# Editing a minibinder against a DUF4262 protein

The target is a DUF4262 domain-containing protein from Bacteroidota.

Target sequence: MREQHKQDYFQQVDQNIRNHGYHITFVLADESPSYCYSTGIFKSFNIPEIFISSLPKNLSFDLVDSYVQLFKNAESIPLETKIPNLTSRFPVYLIEVPTPNLMDYALSSVRFYGSEEYKYLQIVYPDTKGNFPNEVGYNYDQEIMGIFKK

Starting minibinder: RRTEEELEAIRERLAAFVEERAPEPVRPTFAAFVEERGEGRLALAYSFFYDPALRPEIERAAELVERFYRSV

Computed backbone of the complex, before any changes:
Amino acid sequence: MREQHKQDYFQQVDQNIRNHGYHITFVLADESPSYCYSTGIFKSFNIPEIFISSLPKNLSFDLVDSYVQLFKNAESIPLETKIPNLTSRFPVYLIEVPTPNLMDYALSSVRFYGSEEYKYLQIVYPDTKGNFPNEVGYNYDQEIMGIFKK
Amino acid sequence: RRTEEELEAIRERLAAFVEERAPEPVRPTFAAFVEERGEGRLALAYSFFYDPALRPEIERAAELVERFYRSV
């Protein structure tokens, strides 16, 4: 029963990638924070996939779309520096995430690519006071899946 | 928090709810299903693609999912 639902899910992922270039999955919160991830951006545009921990669905949609539109034709993607124009609400960092760190999370990408050839970036956002996860007083539940040096 | 049986029941209700109420053409995009995490826990996931022409329909469908999930 779960196997059939999983197969139906993967067929929907494939259809969305064919029709629209990429697919976005939201995983609702349980014992862990919710998260969002893309599948297909790497194949379609040769830039990394996106992972976002804990942001609301609509904001996550906007951030993934903005990322694709801003960087799909870019020569490089800035890492280790604040990006002020992915959303008007706050600056973000894009950090590298080793593919193995997301294999238990981004199941659609594990199935779709069939290897570890794809890459992920995580969008790292600040709390209401403007503090990022490495700063004193940071108070959000954002899970950091890579190394955040700032 | 939730057991596997509770999550599967929620998944079935959520999928039916979205199928019945999501506006065309976003209904297939927001079909709910259970996605198993590698730590042996189940989590509910749903998926869509972003299409600016369907932004209001996508936002309404996402709100339906969230509202339903909060009610259970």

All structures here, and all verdicts on whether an edit helps, harms or preserves binding, are computed rather than measured.

## 1. Pro28Glu

Pro28, in a binder loop, only grazes target Gln12. The candidate is expected to be a much weaker binder than the starting design, which remains the incumbent. It has no reliable pose. So slight a contact explains little, but proline's rigidity may shape the loop.

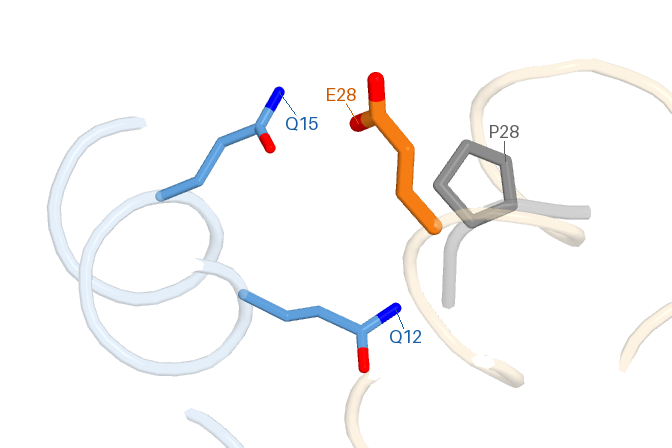
Pro28Glu overlaid on the incumbent's pose near target Gln12 and Gln15, with the old side chain gray, the new one orange and target residues blue. Here and below, any dashes link polar atoms that lie close in one sampled model; the text counts only contacts that most of the models share.

## 2. Ser47Ala

Ser47, on the binder's second strand, touches target Tyr9 and hydrogen-bonds to His23. Computed binding drops sharply, and the candidate's placement is uncertain. Alanine lacks only the hydroxyl, so that small polar group probably matters here.

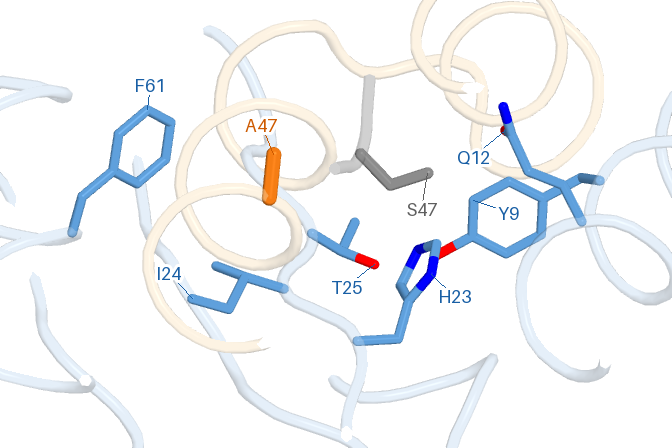
Ser47Ala overlaid on the incumbent's pose near target Tyr9, His23 and Ile24.

## 3. Arg37Asn/Ala62Gln

Arg37, on the first strand, hydrogen-bonds to target Ser32 and lies against Tyr35 and Tyr105. Ala62, in the second helix, brushes target Lys57 and Asn58. The pair is predicted to be deleterious, and no dependable pose emerges. Asparagine may lack arginine's reach, though either edit could be responsible.

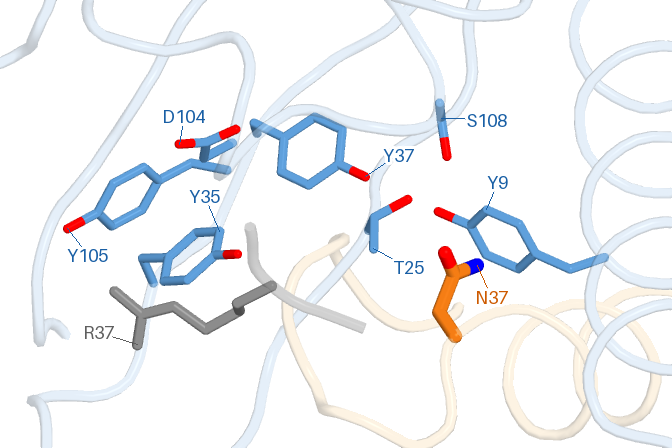
Arg37Asn overlaid on the incumbent's pose near target Tyr35 and Tyr105.

## 4. Phe33Glu/Ala45Pro

Phe33, on the first strand, rests against target Tyr9, and Ala45, on the second, against Val27. By the model, this candidate is far less likely to bind, and its position is unresolved. Both edits are plausible causes: glutamate replaces an aromatic contact with a charge, and proline tends to disrupt strands.

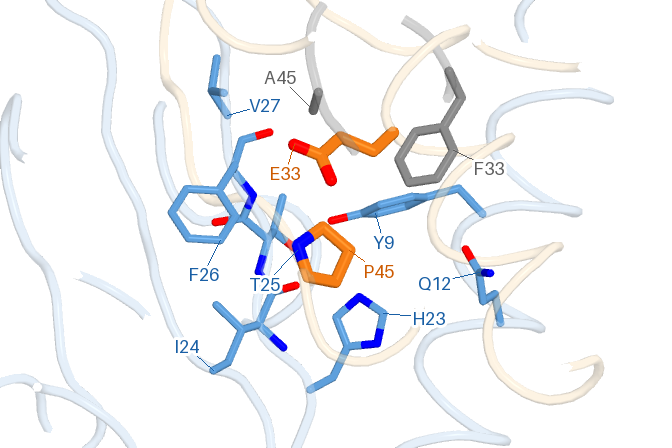
Phe33Glu/Ala45Pro overlaid on the incumbent's pose near target Tyr9 and Val27.

## 5. Pro28Asp/Tyr46Leu

Pro28 skims target Gln12. Tyr46, on the second strand, pairs backbones with target Phe26 and contacts Phe26, Leu28 and Lys57. The modelled interface deteriorates badly, leaving no trustworthy pose. Leucine may cover less of this patch, but an acid at position 28 has already fared poorly alone.

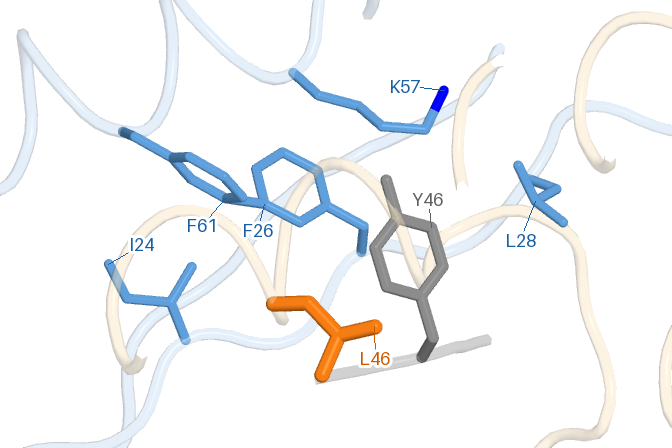
Tyr46Leu overlaid on the incumbent's pose near target Phe26, Leu28 and Lys57.

## 6. Ala31Pro/Glu35Gln

Ala31, in a loop, lightly touches target Gln12. Glu35, on the first strand, hydrogen-bonds to target Tyr37 and contacts Leu107. The candidate is expected to be a stronger binder and becomes the incumbent, carrying both edits forward.

Pro31 settles against target Tyr9 and Gln12, while Gln35 adds hydrogen bonds to target Tyr35 and the Tyr105 backbone. Binder Ser47 loses its bond to target His23. Proline may stiffen the loop while adding nonpolar contact, but the edits' contributions cannot be separated.

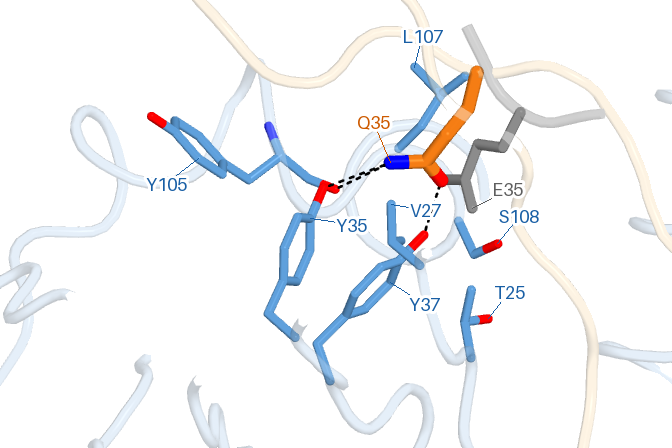
Glu35Gln with target Tyr35, Tyr37, Tyr105 and Leu107.

## 7. Pro31Glu/Arg41Gln

Pro31 lies against target Tyr9 and Gln12, and Arg41, on the second strand, hydrogen-bonds to target Ser32. Computed binding falls steeply, with no convincing pose. Losing the proline ring could be costly, as could losing a positive charge near target Asp30 and Glu31.

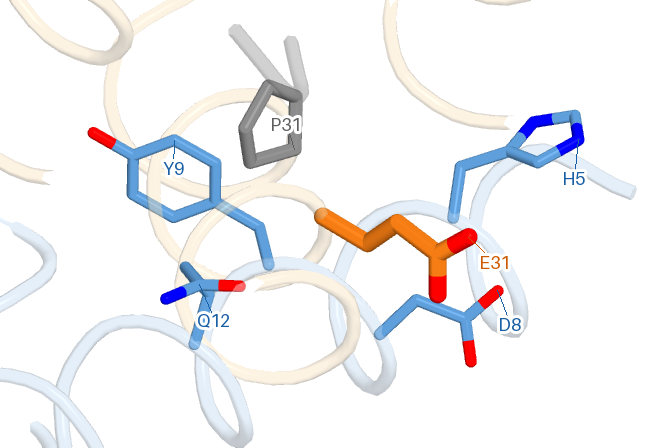
Pro31Glu overlaid on the incumbent's pose near target Tyr9 and Gln12.

## 8. Glu8Gln

Glu8, in the first helix, hydrogen-bonds to target His5. The edit is predicted to be strongly deleterious, and the binder cannot be placed with confidence. Glutamine keeps the size and can still hydrogen-bond, which suggests that the negative charge matters.

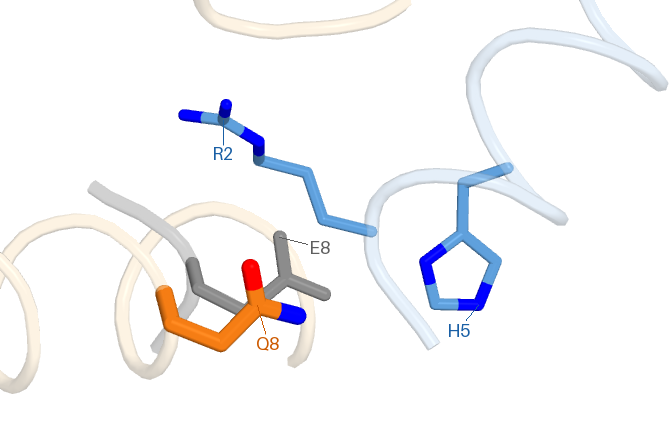
Glu8Gln overlaid on the incumbent's pose near target Arg2 and His5.

## 9. Arg41Tyr

This candidate changes only Arg41, the partner of target Ser32. It is expected to be a far weaker binder, with an unreliable pose. Tyrosine, like the earlier glutamine, is uncharged, and this acidic target loop may prefer a long, positive side chain.

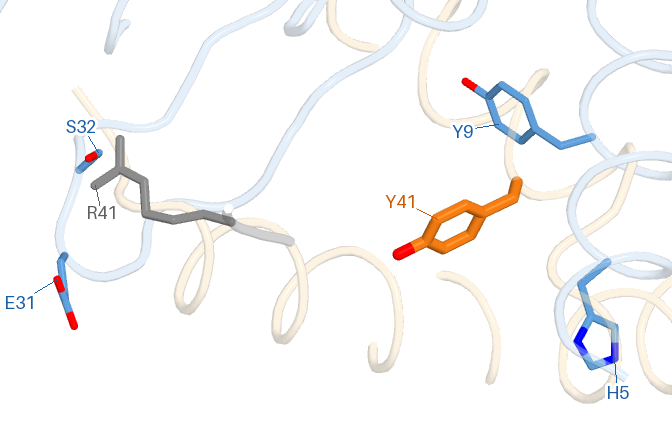
Arg41Tyr overlaid on the incumbent's pose near target Glu31 and Ser32.

## 10. Ala62Gly

In the incumbent, helical Ala62 has no consistent target contact. The edit is predicted to be neutral and is not kept. Gly62 just reaches target Lys57. Binder Tyr50 and Asp51 gain contacts with target His20, while binder Glu66 loses its salt bridge to Lys57 and Phe33 leaves target Phe10. These changes may roughly cancel.

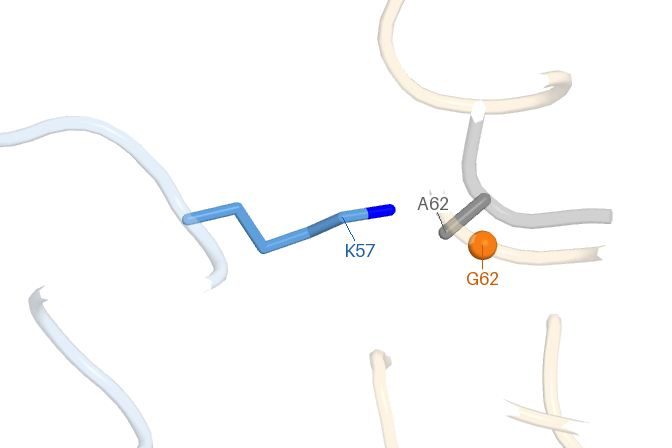
Ala62Gly with target Lys57.

## 11. Arg2His/Glu4Ile

Binder Arg2, near the chain's start, grazes target Ala29. Glu4, in the first helix, forms a salt bridge with the target's Arg2. Computed binding goes down.

His2 gains a backbone hydrogen bond to target Asp30. Ile4 still touches the target arginine but cannot pair with its charge, and binder Gln35 loses its bonds to target Tyr37 and Tyr105. The missing salt bridge is a likely contributor, though it is not tested alone.

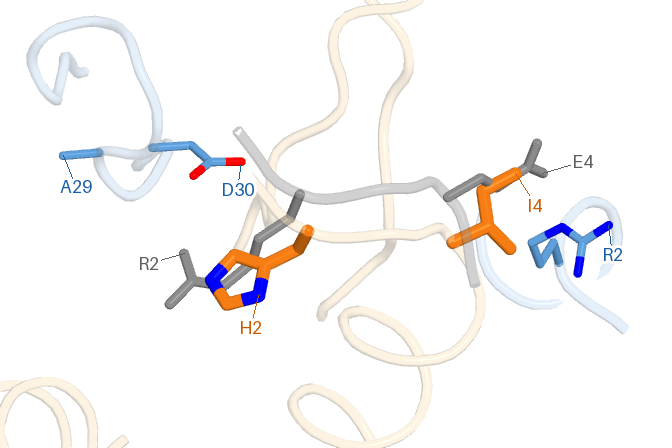
Arg2His/Glu4Ile with target Arg2, Ala29 and Asp30.

## 12. Glu4Arg/Ala45His

Glu4 pairs with target Arg2, while Ala45 sits lightly against target Thr25, Phe26 and Val27. The modelled interface deteriorates.

Arg4 holds no lasting contact, as might be expected opposite another arginine. His45 reaches target Val27 and Leu107, but binder Gln35 loses its bonds to target Tyr35 and Tyr37, and Glu8 its bond to target His5. Charge repulsion, crowding by histidine or both may be responsible.

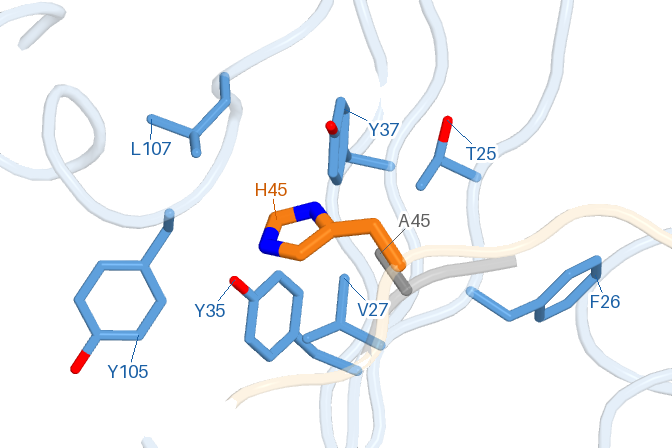
Ala45His with target Val27, Tyr35, Tyr37 and Leu107.

## 13. Leu44Glu/Arg55Lys

Leu44, on the second strand, meets target Leu28 through both backbone hydrogen bonding and nonpolar contact. Arg55, in the second helix, forms a salt bridge with target Asp62. The candidate is much less likely to bind, by the model, and finds no dependable pose. Since lysine preserves the charge, suspicion falls mainly on placing an acid against leucine.

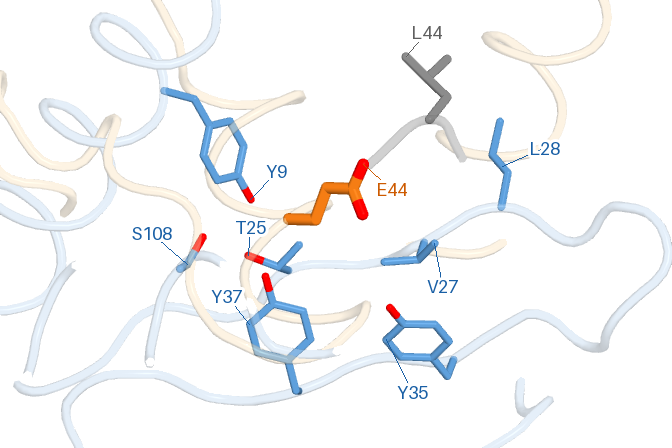
Leu44Glu overlaid on the incumbent's pose near target Val27 and Leu28.

## 14. Arg37Tyr

Arg37 now hydrogen-bonds to the backbones of target Leu28, Pro33 and Asp104, and touches Ser32 and Tyr35. Computed binding goes down heavily, and the pose is uncertain. Tyrosine, like asparagine before it, probably cannot match arginine's long, flexible reach to backbone carbonyls.

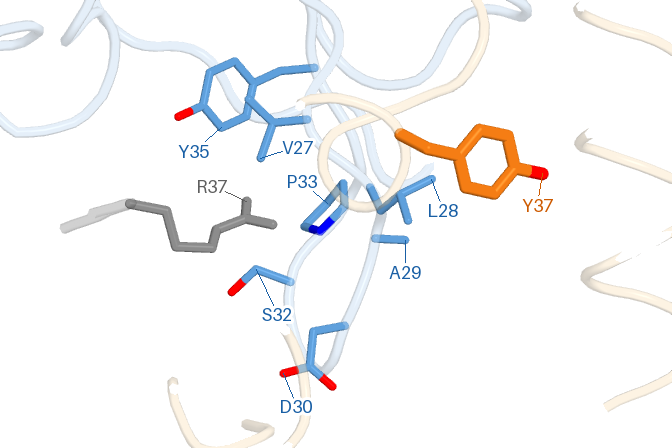
Arg37Tyr overlaid on the incumbent's pose near target Leu28, Ser32, Pro33 and Tyr35.

## 15. Phe48Met/Tyr50His

Phe48, on the second strand, contacts target Phe26 and Phe61, and Tyr50, in the following loop, also leans on Phe61. Together the edits are predicted to be highly deleterious, with no credible pose. This aromatic patch may need large rings, though the loss cannot be assigned to either edit.

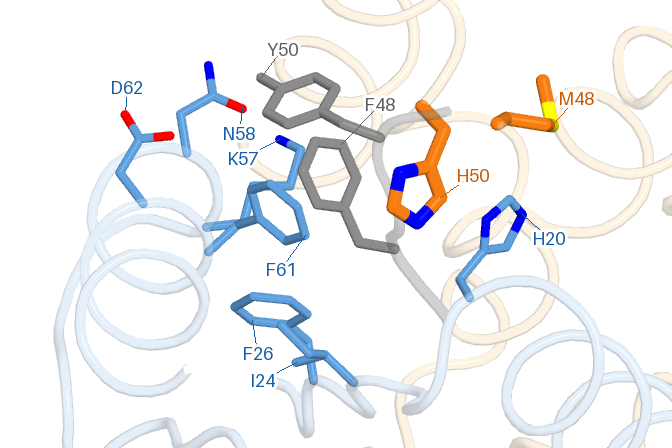
Phe48Met/Tyr50His overlaid on the incumbent's pose near target Ile24, Phe26 and Phe61.

## 16. Phe33Tyr/Arg55Val

Phe33 lies against target Lys6, Tyr9 and Phe10, and Arg55 pairs with target Asp62. The modelled interface improves, and the candidate becomes the incumbent with both edits.

Tyr33 keeps target Lys6 and Tyr9 and trades Phe10 for His5. Val55 gives up the salt bridge and touches target Phe61. Binder Gln35 gains contact with target Val27 but loses its bonds to Tyr37 and Tyr105. The added nonpolar contact may help, but neither edit can be credited alone.

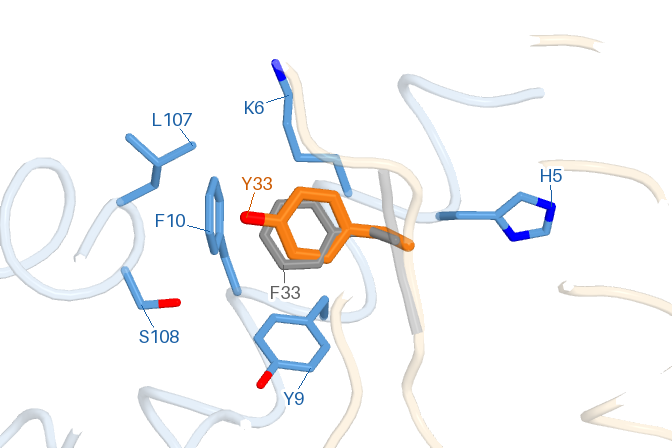
Phe33Tyr with target His5, Lys6, Tyr9 and Phe10.

## 17. Leu44Ala/Ser47Asp

Leu44 adjoins target Leu28. Ser47 touches target Tyr9 and hydrogen-bonds to His23 and the Ile24 backbone. A much weaker binder is expected, and its placement is doubtful. Alanine removes most of a nonpolar side chain, while aspartate may put a charge where only a small, neutral hydroxyl fits.

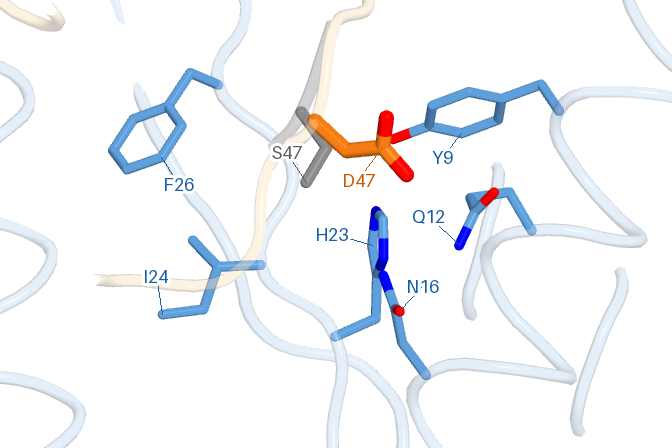
Leu44Ala/Ser47Asp's edit at position 47, with target Tyr9, His23 and Ile24.

## 18. Gln35Glu

This edit restores the starting residue. Gln35 contacts target Val27 and Leu107 and hydrogen-bonds to Tyr35. Computed binding goes up sharply, and the candidate becomes the incumbent.

The pose shifts, leaving Glu35 only brushing target Leu107. Binder Thr29 gains target Asn16, and Pro31 gains Val13 and His23, while binder Arg1 loses its salt bridge to target Glu31 and Arg11 its hydrogen bond to His5. Glutamate's own contacts do not explain the gain, which may come from the new seating. An edit accepted as part of a pair can be worth retesting once the design has changed.

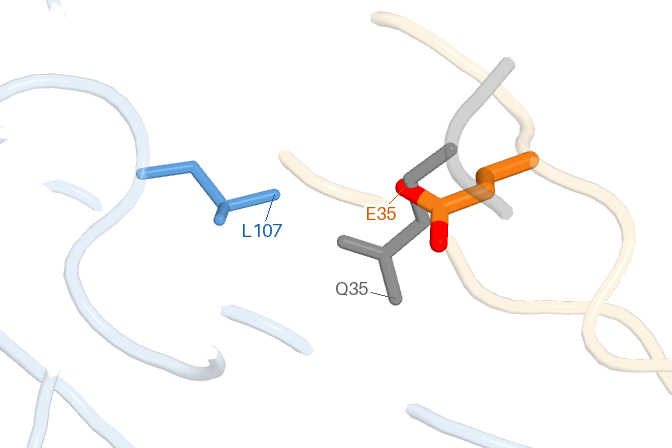
Gln35Glu with target Leu107, the previous binder overlaid on the new pose.

## What the predictions favor

Candidate 18 is the best overall, differing from the start by Ala31Pro/Phe33Tyr/Arg55Val. It has a confidently modelled interface and is expected to be a much stronger binder than the starting design.

Final sequence: RRTEEELEAIRERLAAFVEERAPEPVRPTFPAYVEERGEGRLALAYSFFYDPALVPEIERAAELVERFYRSV

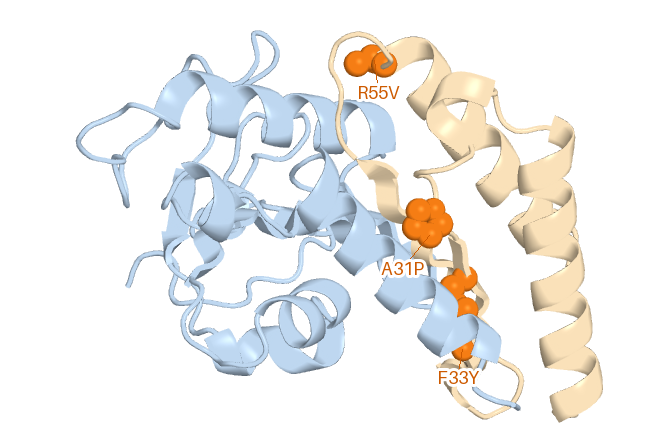
The final complex, with the target pale blue, the binder pale orange and side chains that differ from the start as orange spheres.

The predictions favor a binder strand that pairs with the target's backbone, joining binder positions 42, 44, 46, 48 and 50 to target Asp30, Leu28, Phe26, Ile24 and Tyr22. Along it, they favor nonpolar Leu44 against target Leu28, aromatic residues at 46, 48 and 50 over target Phe26, Phe61 and Ile24, and a small hydroxyl at 47 for target His23 and Thr25. Several of these preferences rest on paired edits.

Against the target's first helix, the favored design has acids at 4 and 8 for target Arg2 and His5, prolines at 28 and 31, and an aromatic ring at 33 beside target Tyr9. Binder Glu63 and Glu66 pair with target Lys57, though neither is tested by an edit. Glutamate is preferred to glutamine at 35 in the final setting. Arginine fares best at 41, beside target Asp30 and Glu31, and at 37, although that residue is outside the final interface.

The predictions argue against acids at 28, 31, 33, 44 or 47, proline or bulk at 45, smaller replacements for the aromatic residues, and removing the charges at 4, 8, 37 or 41.